# Side-chain changes in an antibody Fv directed at a lasso peptide biosynthesis B2 protein

The site on the lasso peptide biosynthesis B2 protein of Rathayibacter iranicus posed a mixed chemical problem. Phenylalanine rings lay close to glutamate and arginine side chains, so an antibody had to cover nonpolar surface while accommodating charges of both signs. All structures and binding effects described here were computed, and would need confirmation by experiment.

Target sequence: MQHRSYPFFGLDARDAIAAARVISWLPPDRMQLLMRGISRGARPATIAQTQKARDIVCAPSRRCAGQGCVQRSIAVVVLCRMRSSSPNWRTGFGTEPFIAHAWVEADGQPVGEPEAVARYFVAHAVDVDLLSSRLA

Starting Fv: VH: QVQLVQSGAEVKKPGASVKVSCKASGFTFTGLYIHWVRQAPGQRLEWMGWIEVGSDEKIYDAKFQGRVTITRDTSASTAYMELSSLRSEDTAVYYCARPDTPGDGQEVWGQGTLVTVSS VL: DIVMTQSPDSLAVSLGERATINCKSSQSLLQPLYGFNFFAWYQQKPGQPPKLLIYWADKRASGVPDRFSGSGSGTDFTLTISSLQAEDVAVYYCKQDMFGSTFGGGTKVEIK

Backbone model:
């Protein structure tokens, strides 16, 4: 059985990073709608798949590795979706202090994030299982 | 029971340093922010800074930048605030506090530590 | 630098009457993307740490009686105690959490 690999992270990752950059300029409500569309029909990504995608998008992009949390989270979703999976996608914030953030979750856990993010208030959410398992 | 327990009162001379401890119990320490706030007698509350326990990231209020150091020991579930170059106006009760989950409206405060700076 | 200005500095109110405390922020505390005000009210009694009363400008913290309510948005905020009780004698502080954290100067509430 031929192994499917990610030897072309430059192509897949580059495309995911570029798409995420454009999407990251949308107003949050429109961003959420588009992210729902991207995630439609995908299988839930595992923690390992999500972490791998995160590592892949952060390797060639300093913004995704650093302060570009919106672009990173979208790029991870897009890259996973190219492989027929998707993590859950979140935006939200911490309070005391206020910290705006965007991240991805698998198995109910933020992936590749500081532990404090698990306590953040979720403002926007896209759930793969809810979208793929519903009549809508 | 969820609580923050601080070290006892201290008396210091001008120019010395003080290190106040804040021990957490009854909850997971590494997913939290710990704030330090002081209150001089008859004065308003002053926010000094915070530490994100998991990452060791910290921010200090500009008033205390250069004199305050906030640290933590995750194995002891304890945060620390050290204030150097003490002056008489640093006499205050020092509090640690942790905010809870956003939207739950629950906070935990330590009992306070009186630090007296006198010659 | 955020300035938080409370008024009045002190307030004497008869038991069972309404107490009203105001706080003004030098900058808007309304986060435009999320629609929440990162503003809170605290109560402090002598010898005790502060206690959270109201968060996000108008949400009561756990265990806080219904007589406490918060209102306002952006730069102007109000704490109302609808029927003052003896146990409400305290100093009340506002706090912003949008840009670091800053407390107001406090308002001492007493029984008239």

Residues were numbered sequentially along each chain, and antibody residues are marked heavy or light. Each trial was built on and compared with the parent, the best design up to that point.

## The Glu96 loop and its aromatic neighbours

In trial 1, heavy Pro99Leu presumably made the antibody a better binder than the starting design. Like the proline, this CDR-H3 leucine packed against target Glu96. The backbone of heavy Thr101 gained a hydrogen bond to target Thr95, while heavy Leu32 and Tyr33 lost contacts. Removing the proline ring may have let the loop settle differently, although the contacts alone did not explain the gain. This variant became the parent.

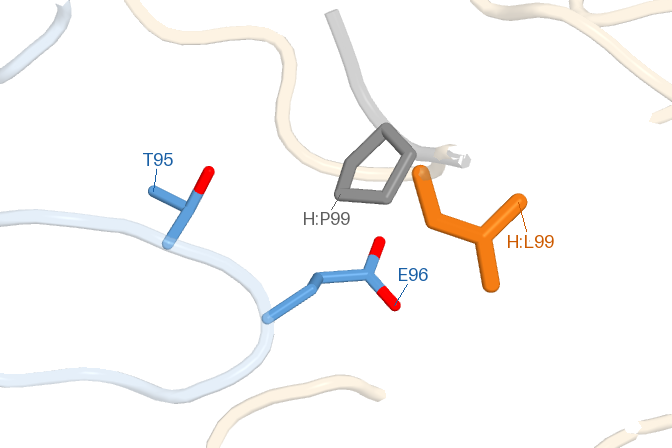
Heavy Pro99Leu beside target Thr95 and Glu96, with the old side chain gray, the new one orange and target residues blue. Here and below, any dashes link polar atoms that lie close in one sampled model; the text follows the consensus of the predictions, so the two can differ.

The light Phe38Tyr variant of trial 2 was predicted to bind far less tightly than the parent. In CDR-L1, the phenylalanine had rested against target Phe93 and Phe98, but with tyrosine the complex could not be modelled with confidence. The added hydroxyl probably found neither room nor a polar partner among these rings.

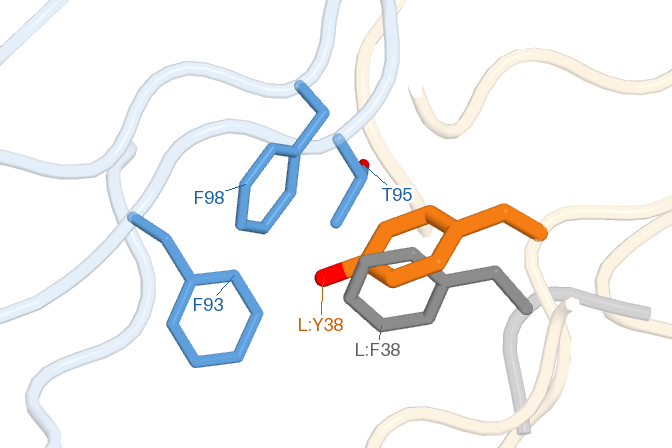
Light Phe38Tyr with target Phe93, Thr95 and Phe98.

Once light Tyr34Ser and Phe38Gly were introduced in trial 3, the computed interaction weakened. Light Tyr34 had hydrogen-bonded to the backbone of target Gly92 and covered Phe93, Phe98 and Ala123. Serine reached only Phe93, and glycine made no lasting contact. The loss of two rings from a nonpolar patch was the likely cause, though their shares could not be separated.

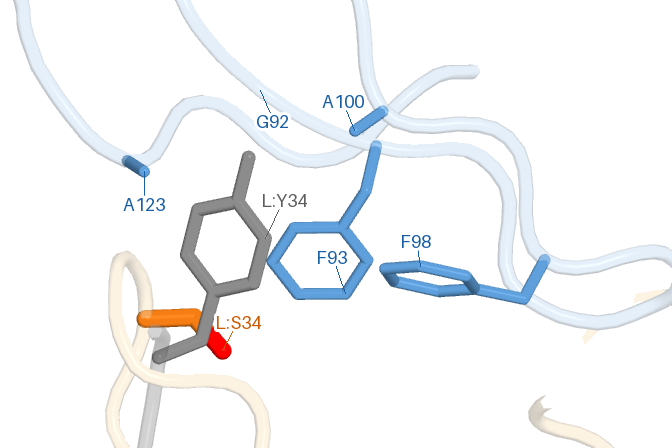
Light Tyr34Ser with target Gly92, Phe93, Phe98, Ala100 and Ala123.

## The heavy chain beside Arg119

Per the model, heavy Gly31Tyr in trial 4 probably impaired recognition of the target severely. The backbone of this CDR-H1 glycine had hydrogen-bonded to target Arg119, whereas the variant had no reliable binding arrangement. A large ring may not have fitted where the loop approached the target so closely.

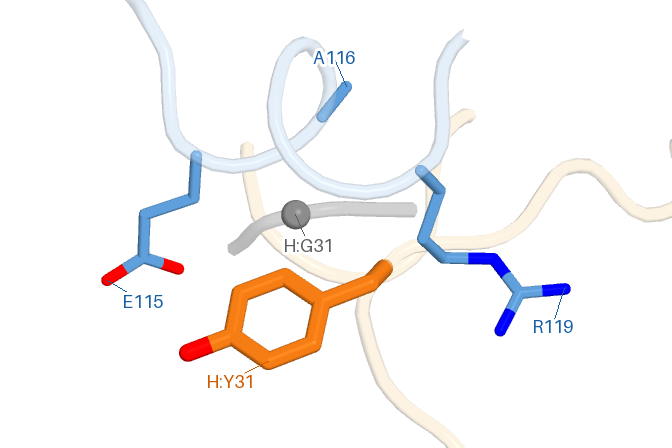
Heavy Gly31Tyr near target Glu115, Ala116 and Arg119.

In trial 5, heavy Leu32Tyr presumably left binding on par with the parent. The leucine had only grazed target Arg119, and the tyrosine packed against it. Heavy Tyr33 recovered contacts with target Ile99 and Tyr120, but the hydrogen bond from heavy Thr101 disappeared. These changes may have offset one another, and the parent was kept.

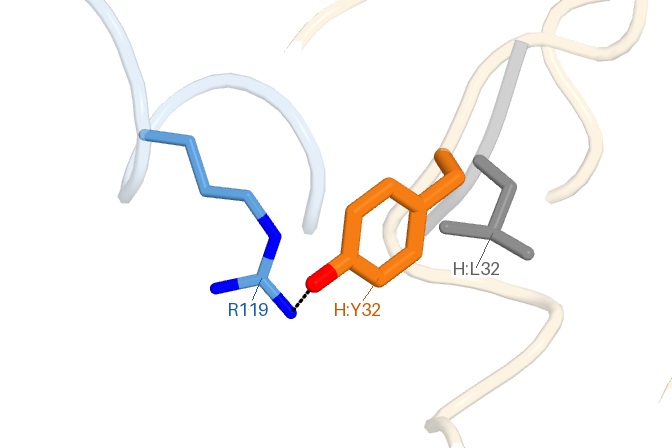
Heavy Leu32Tyr next to target Arg119.

The trial 6 variant, carrying heavy Gly31Glu and Asp104Asn, was expected to bind much less tightly than the parent. Its placement on the target was uncertain. Heavy Asp104, in CDR-H3, had made no persistent contact, so suspicion fell on the long glutamate replacing the glycine beside target Arg119. An indirect effect of Asn104 on its loop remained possible.

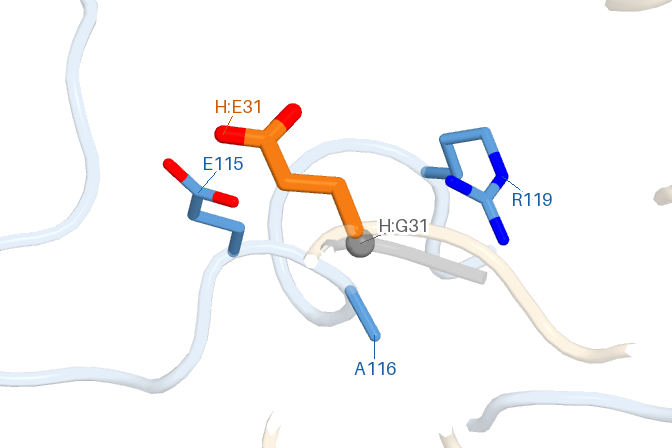
Heavy Gly31Glu, laid onto the parent's pose, near target Glu115, Ala116 and Arg119.

With heavy Gly31Ile and Pro102Glu in trial 7, the predicted interaction weakened sharply. Heavy Pro102 had packed against target Tyr120 and Phe121, and no dependable complex emerged for the variant. A branched side chain in place of the glycine could have been responsible, as could a charge against those aromatic rings.

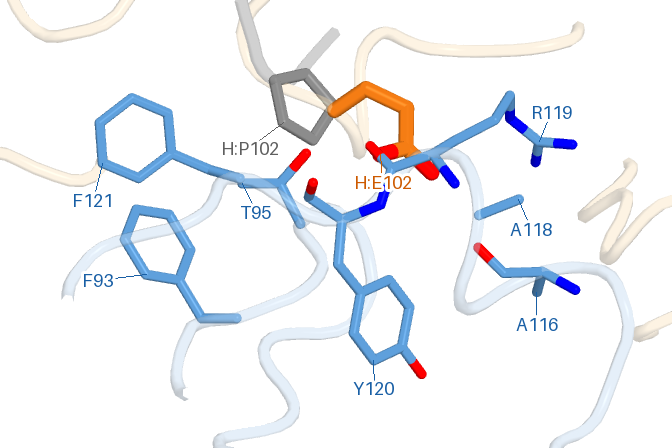
Heavy Pro102Glu, superposed on the parent's pose, with target residues including Arg119, Tyr120 and Phe121.

In trial 8, heavy Asp100His probably left modelled recognition intact. The CDR-H3 aspartate had formed a salt bridge with target Arg119. The histidine instead packed on target Glu96, and its backbone hydrogen-bonded to target Thr95 in place of heavy Thr101. The salt bridge thus appeared replaceable, but the exchange offered no advantage and was not kept.

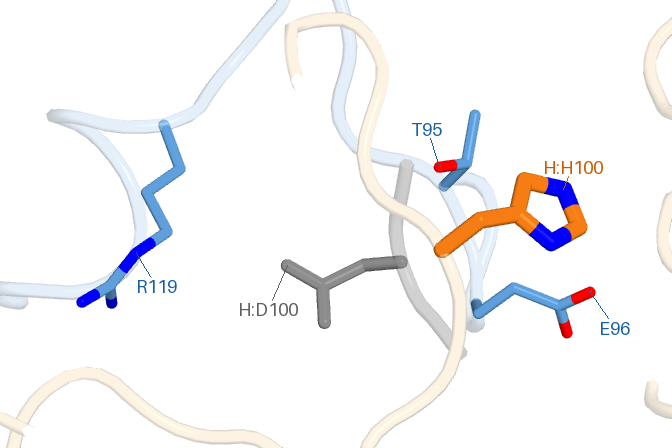
Heavy Asp100His with target Thr95, Glu96 and Arg119.

## The light chain around Glu96 and Phe93

Light Lys95Asn, in trial 9, presumably made the antibody a far poorer binder than the parent. This CDR-L3 lysine had formed a salt bridge with target Glu96, and without it the model found no convincing way to seat the antibody. Acidic light Asp97 and heavy Glu107 also lay near that glutamate, so the short, neutral asparagine probably left a cluster of negative charges uncompensated.

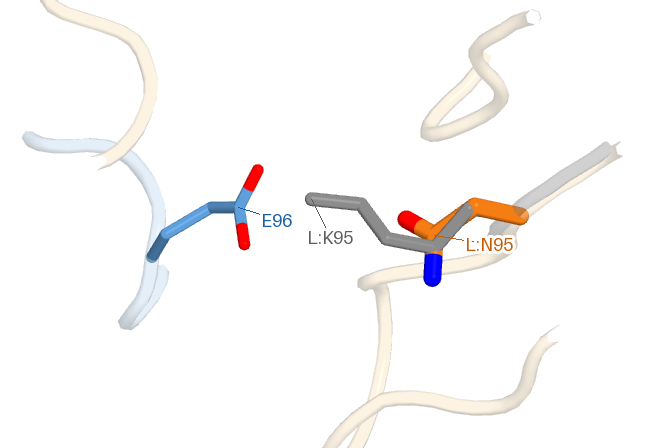
Light Lys95Asn, placed in the parent's pose, beside target Glu96.

The light Tyr34Phe variant of trial 10 was computed to bind about as tightly as the parent. It lost the hydrogen bond to target Gly92, but its ring still covered Phe93, Phe98 and Ala123 and now also packed on Gly92 and Ala100. The hydroxyl therefore seemed dispensable. The parent retained its tyrosine.

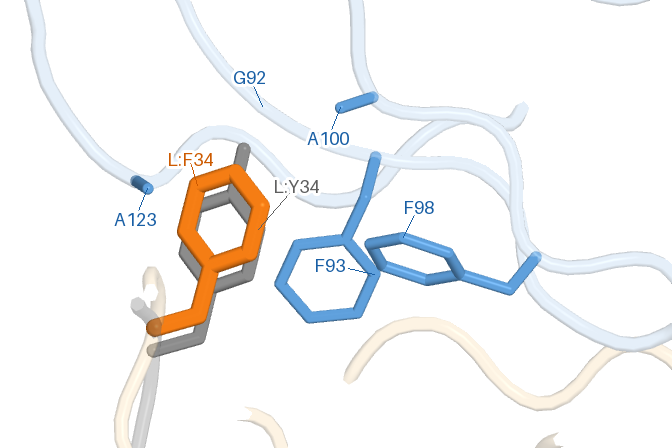
Light Tyr34Phe with target Gly92, Phe93, Phe98, Ala100 and Ala123.

Once light Leu33Phe and Asp97Asn were introduced in trial 11, the predicted interaction strengthened greatly. In CDR-L1, the phenylalanine packed on target Pro28, which the leucine had scarcely reached. In CDR-L3, the aspartate had held a negative charge close to target Glu96, whereas the asparagine hydrogen-bonded to Glu96 and to the backbone of Thr95. An amide can donate hydrogen bonds in nearly the same space as a carboxylate, so this change plausibly turned repulsion into attraction. Neither mutation was tested alone, and both passed into the new parent.

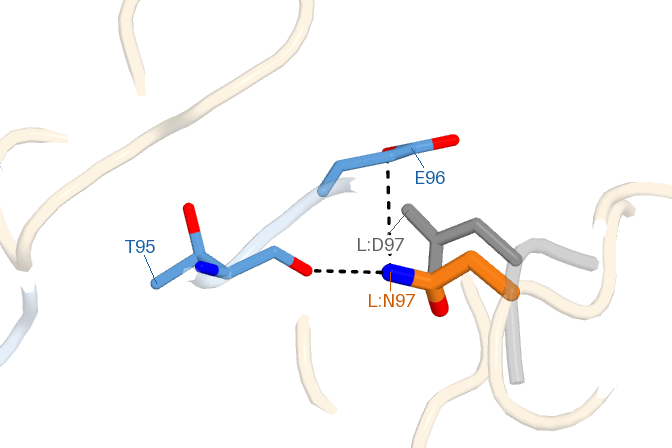
Light Asp97Asn beside target Thr95 and Glu96.

Per the model, light Tyr34Ile in trial 12 probably impaired recognition to a large degree. The isoleucine kept contact with target Phe93 and Phe98 but lost Gly92, Ala100 and Ala123, and CDR-H3 lost contacts with target Arg119. Since phenylalanine had been tolerated here, the position appeared to need the reach and flat face of a ring, beyond hydrophobicity alone.

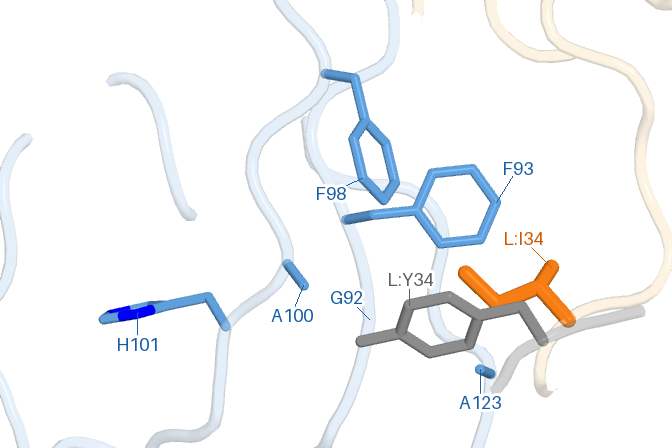
Light Tyr34Ile with target residues including Gly92, Phe93, Phe98, Ala100 and Ala123.

## The heavy and light flanks of the site

In trial 13, heavy Gly31Asp with Glu52Asp presumably made binding far inferior to that of the parent. The glycine had only brushed target Glu115 and Ala116 in this parent. Heavy Asp31 formed a salt bridge and a backbone hydrogen bond with target Arg119, but lay near the like charge of Glu115. In CDR-H2, the shortened residue 52 no longer reached target Ala116. Heavy Thr30 also lost its hydrogen bond to target Glu115, and heavy Tyr33 lost target Ala116 and Tyr120. This trial alone could not apportion the loss between the mutations.

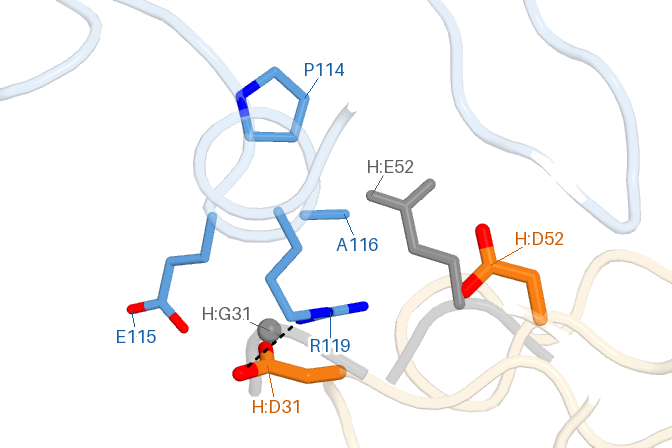
Heavy Gly31Asp and Glu52Asp with target Pro114, Glu115, Ala116 and Arg119.

The trial 14 variant, combining light Tyr34Phe and Phe36Ile, was predicted to bind roughly as tightly as the parent. Light Phe34 gave up the hydrogen bond but extended its packing to target Thr91. Light Ile36 kept target Phe93 and lost Phe121. Position 36 thus seemed less dependent on a ring than position 34, at least in this pairing. Neither mutation was carried forward from this trial.

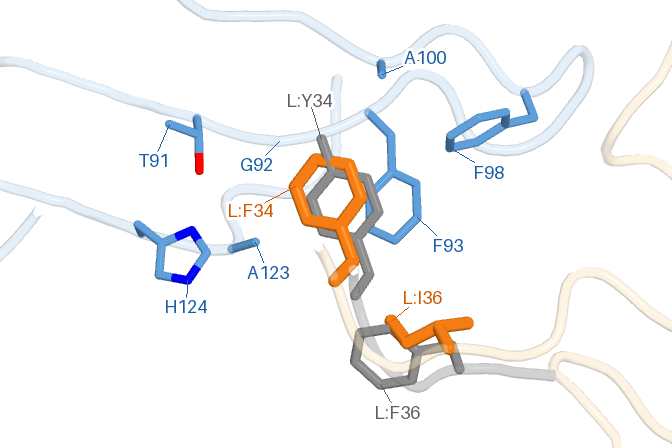
Light Tyr34Phe and Phe36Ile with target residues including Thr91, Phe93, Phe98 and Ala123.

After light Phe33Tyr was introduced in trial 15, the computed interaction persisted essentially unaltered, and the parent was kept. The tyrosine had no stable contact with the target, whereas the phenylalanine had packed on Pro28. That this cost so little suggested, without proving it, that light Asn97 had supplied much of the gain in trial 11.

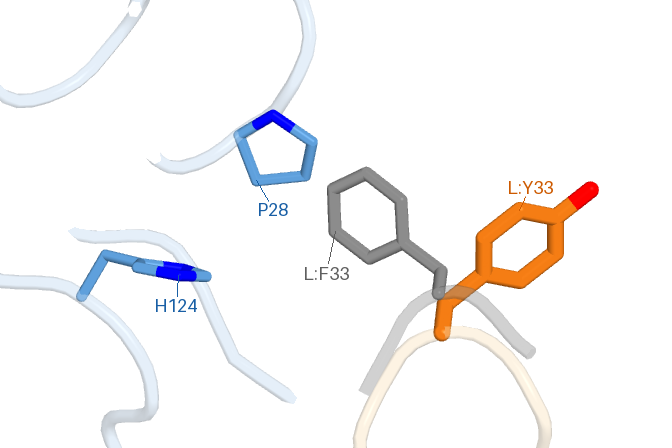
Light Phe33Tyr near target Pro28 and His124.

In trial 16, heavy Gly31Asp with light Tyr34Phe probably enhanced modelled recognition of the target. Heavy Asp31 again paired with target Arg119, despite nearby Glu115 and lost contacts at heavy Thr30 and Tyr33. Light Phe34 traded its hydrogen bond for packing that reached target Thr91, and light Phe33 gained target Met31 and Thr91. Because Tyr34Phe had been neutral earlier, the aspartate may have contributed the gain, though the two could have acted together. The result also pointed to heavy Glu52Asp as the likelier liability in trial 13. Both new mutations were retained.

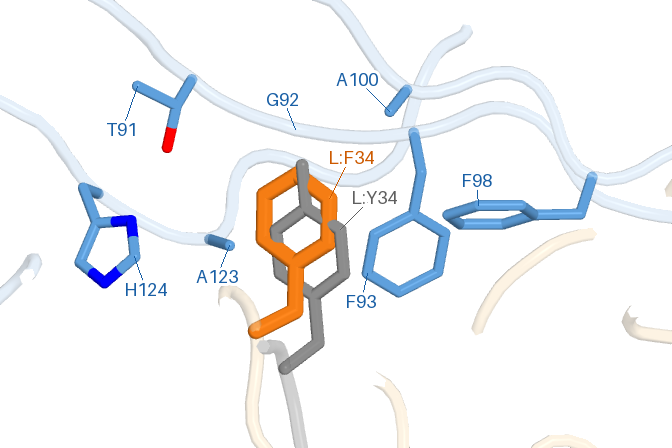
Light Tyr34Phe with target residues including Thr91, Gly92, Phe93, Phe98 and Ala123.

## The assembled interface

The trial 16 variant was the best design overall, with a confidently modelled interface and far better predicted binding than the start. It carried heavy Gly31Asp and Pro99Leu, and light Leu33Phe, Tyr34Phe and Asp97Asn.

Final Fv: VH: QVQLVQSGAEVKKPGASVKVSCKASGFTFTDLYIHWVRQAPGQRLEWMGWIEVGSDEKIYDAKFQGRVTITRDTSASTAYMELSSLRSEDTAVYYCARLDTPGDGQEVWGQGTLVTVSS VL: DIVMTQSPDSLAVSLGERATINCKSSQSLLQPFFGFNFFAWYQQKPGQPPKLLIYWADKRASGVPDRFSGSGSGTDFTLTISSLQAEDVAVYYCKQNMFGSTFGGGTKVEIK

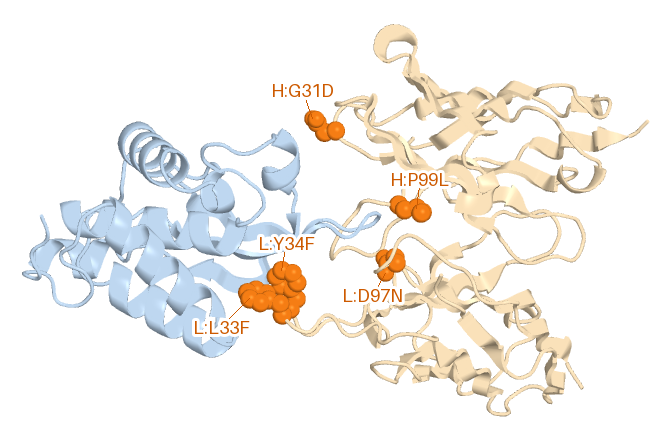
The final complex, with the target pale blue, the antibody pale orange and side chains differing from the start as orange spheres.

## What the site asked of an antibody

Around target Glu96, the predictions favored a positive charge at light 95, a neutral hydrogen-bond donor at light 97 and leucine over proline at heavy 99. Heavy His35 also held the backbone of that glutamate, while heavy Tyr33 and Trp50 packed on target Pro97.

Over target Phe93, Phe98 and Phe121, they favored aromatic cover, with phenylalanine at light 38 and phenylalanine or tyrosine at light 34, supported by light Phe36 and Trp56. Light 33 and 36 appeared more tolerant of substitution. Beside target Arg119, they favored a small residue at heavy 31, either glycine or a short aspartate able to form a salt bridge.

The predictions disfavored removing the light 95 charge, adding a hydroxyl at light 38, removing the ring at light 34 and placing a bulky residue at heavy 31. Shortening heavy Glu52 and charging heavy 102 also looked risky, although each was seen only alongside another mutation.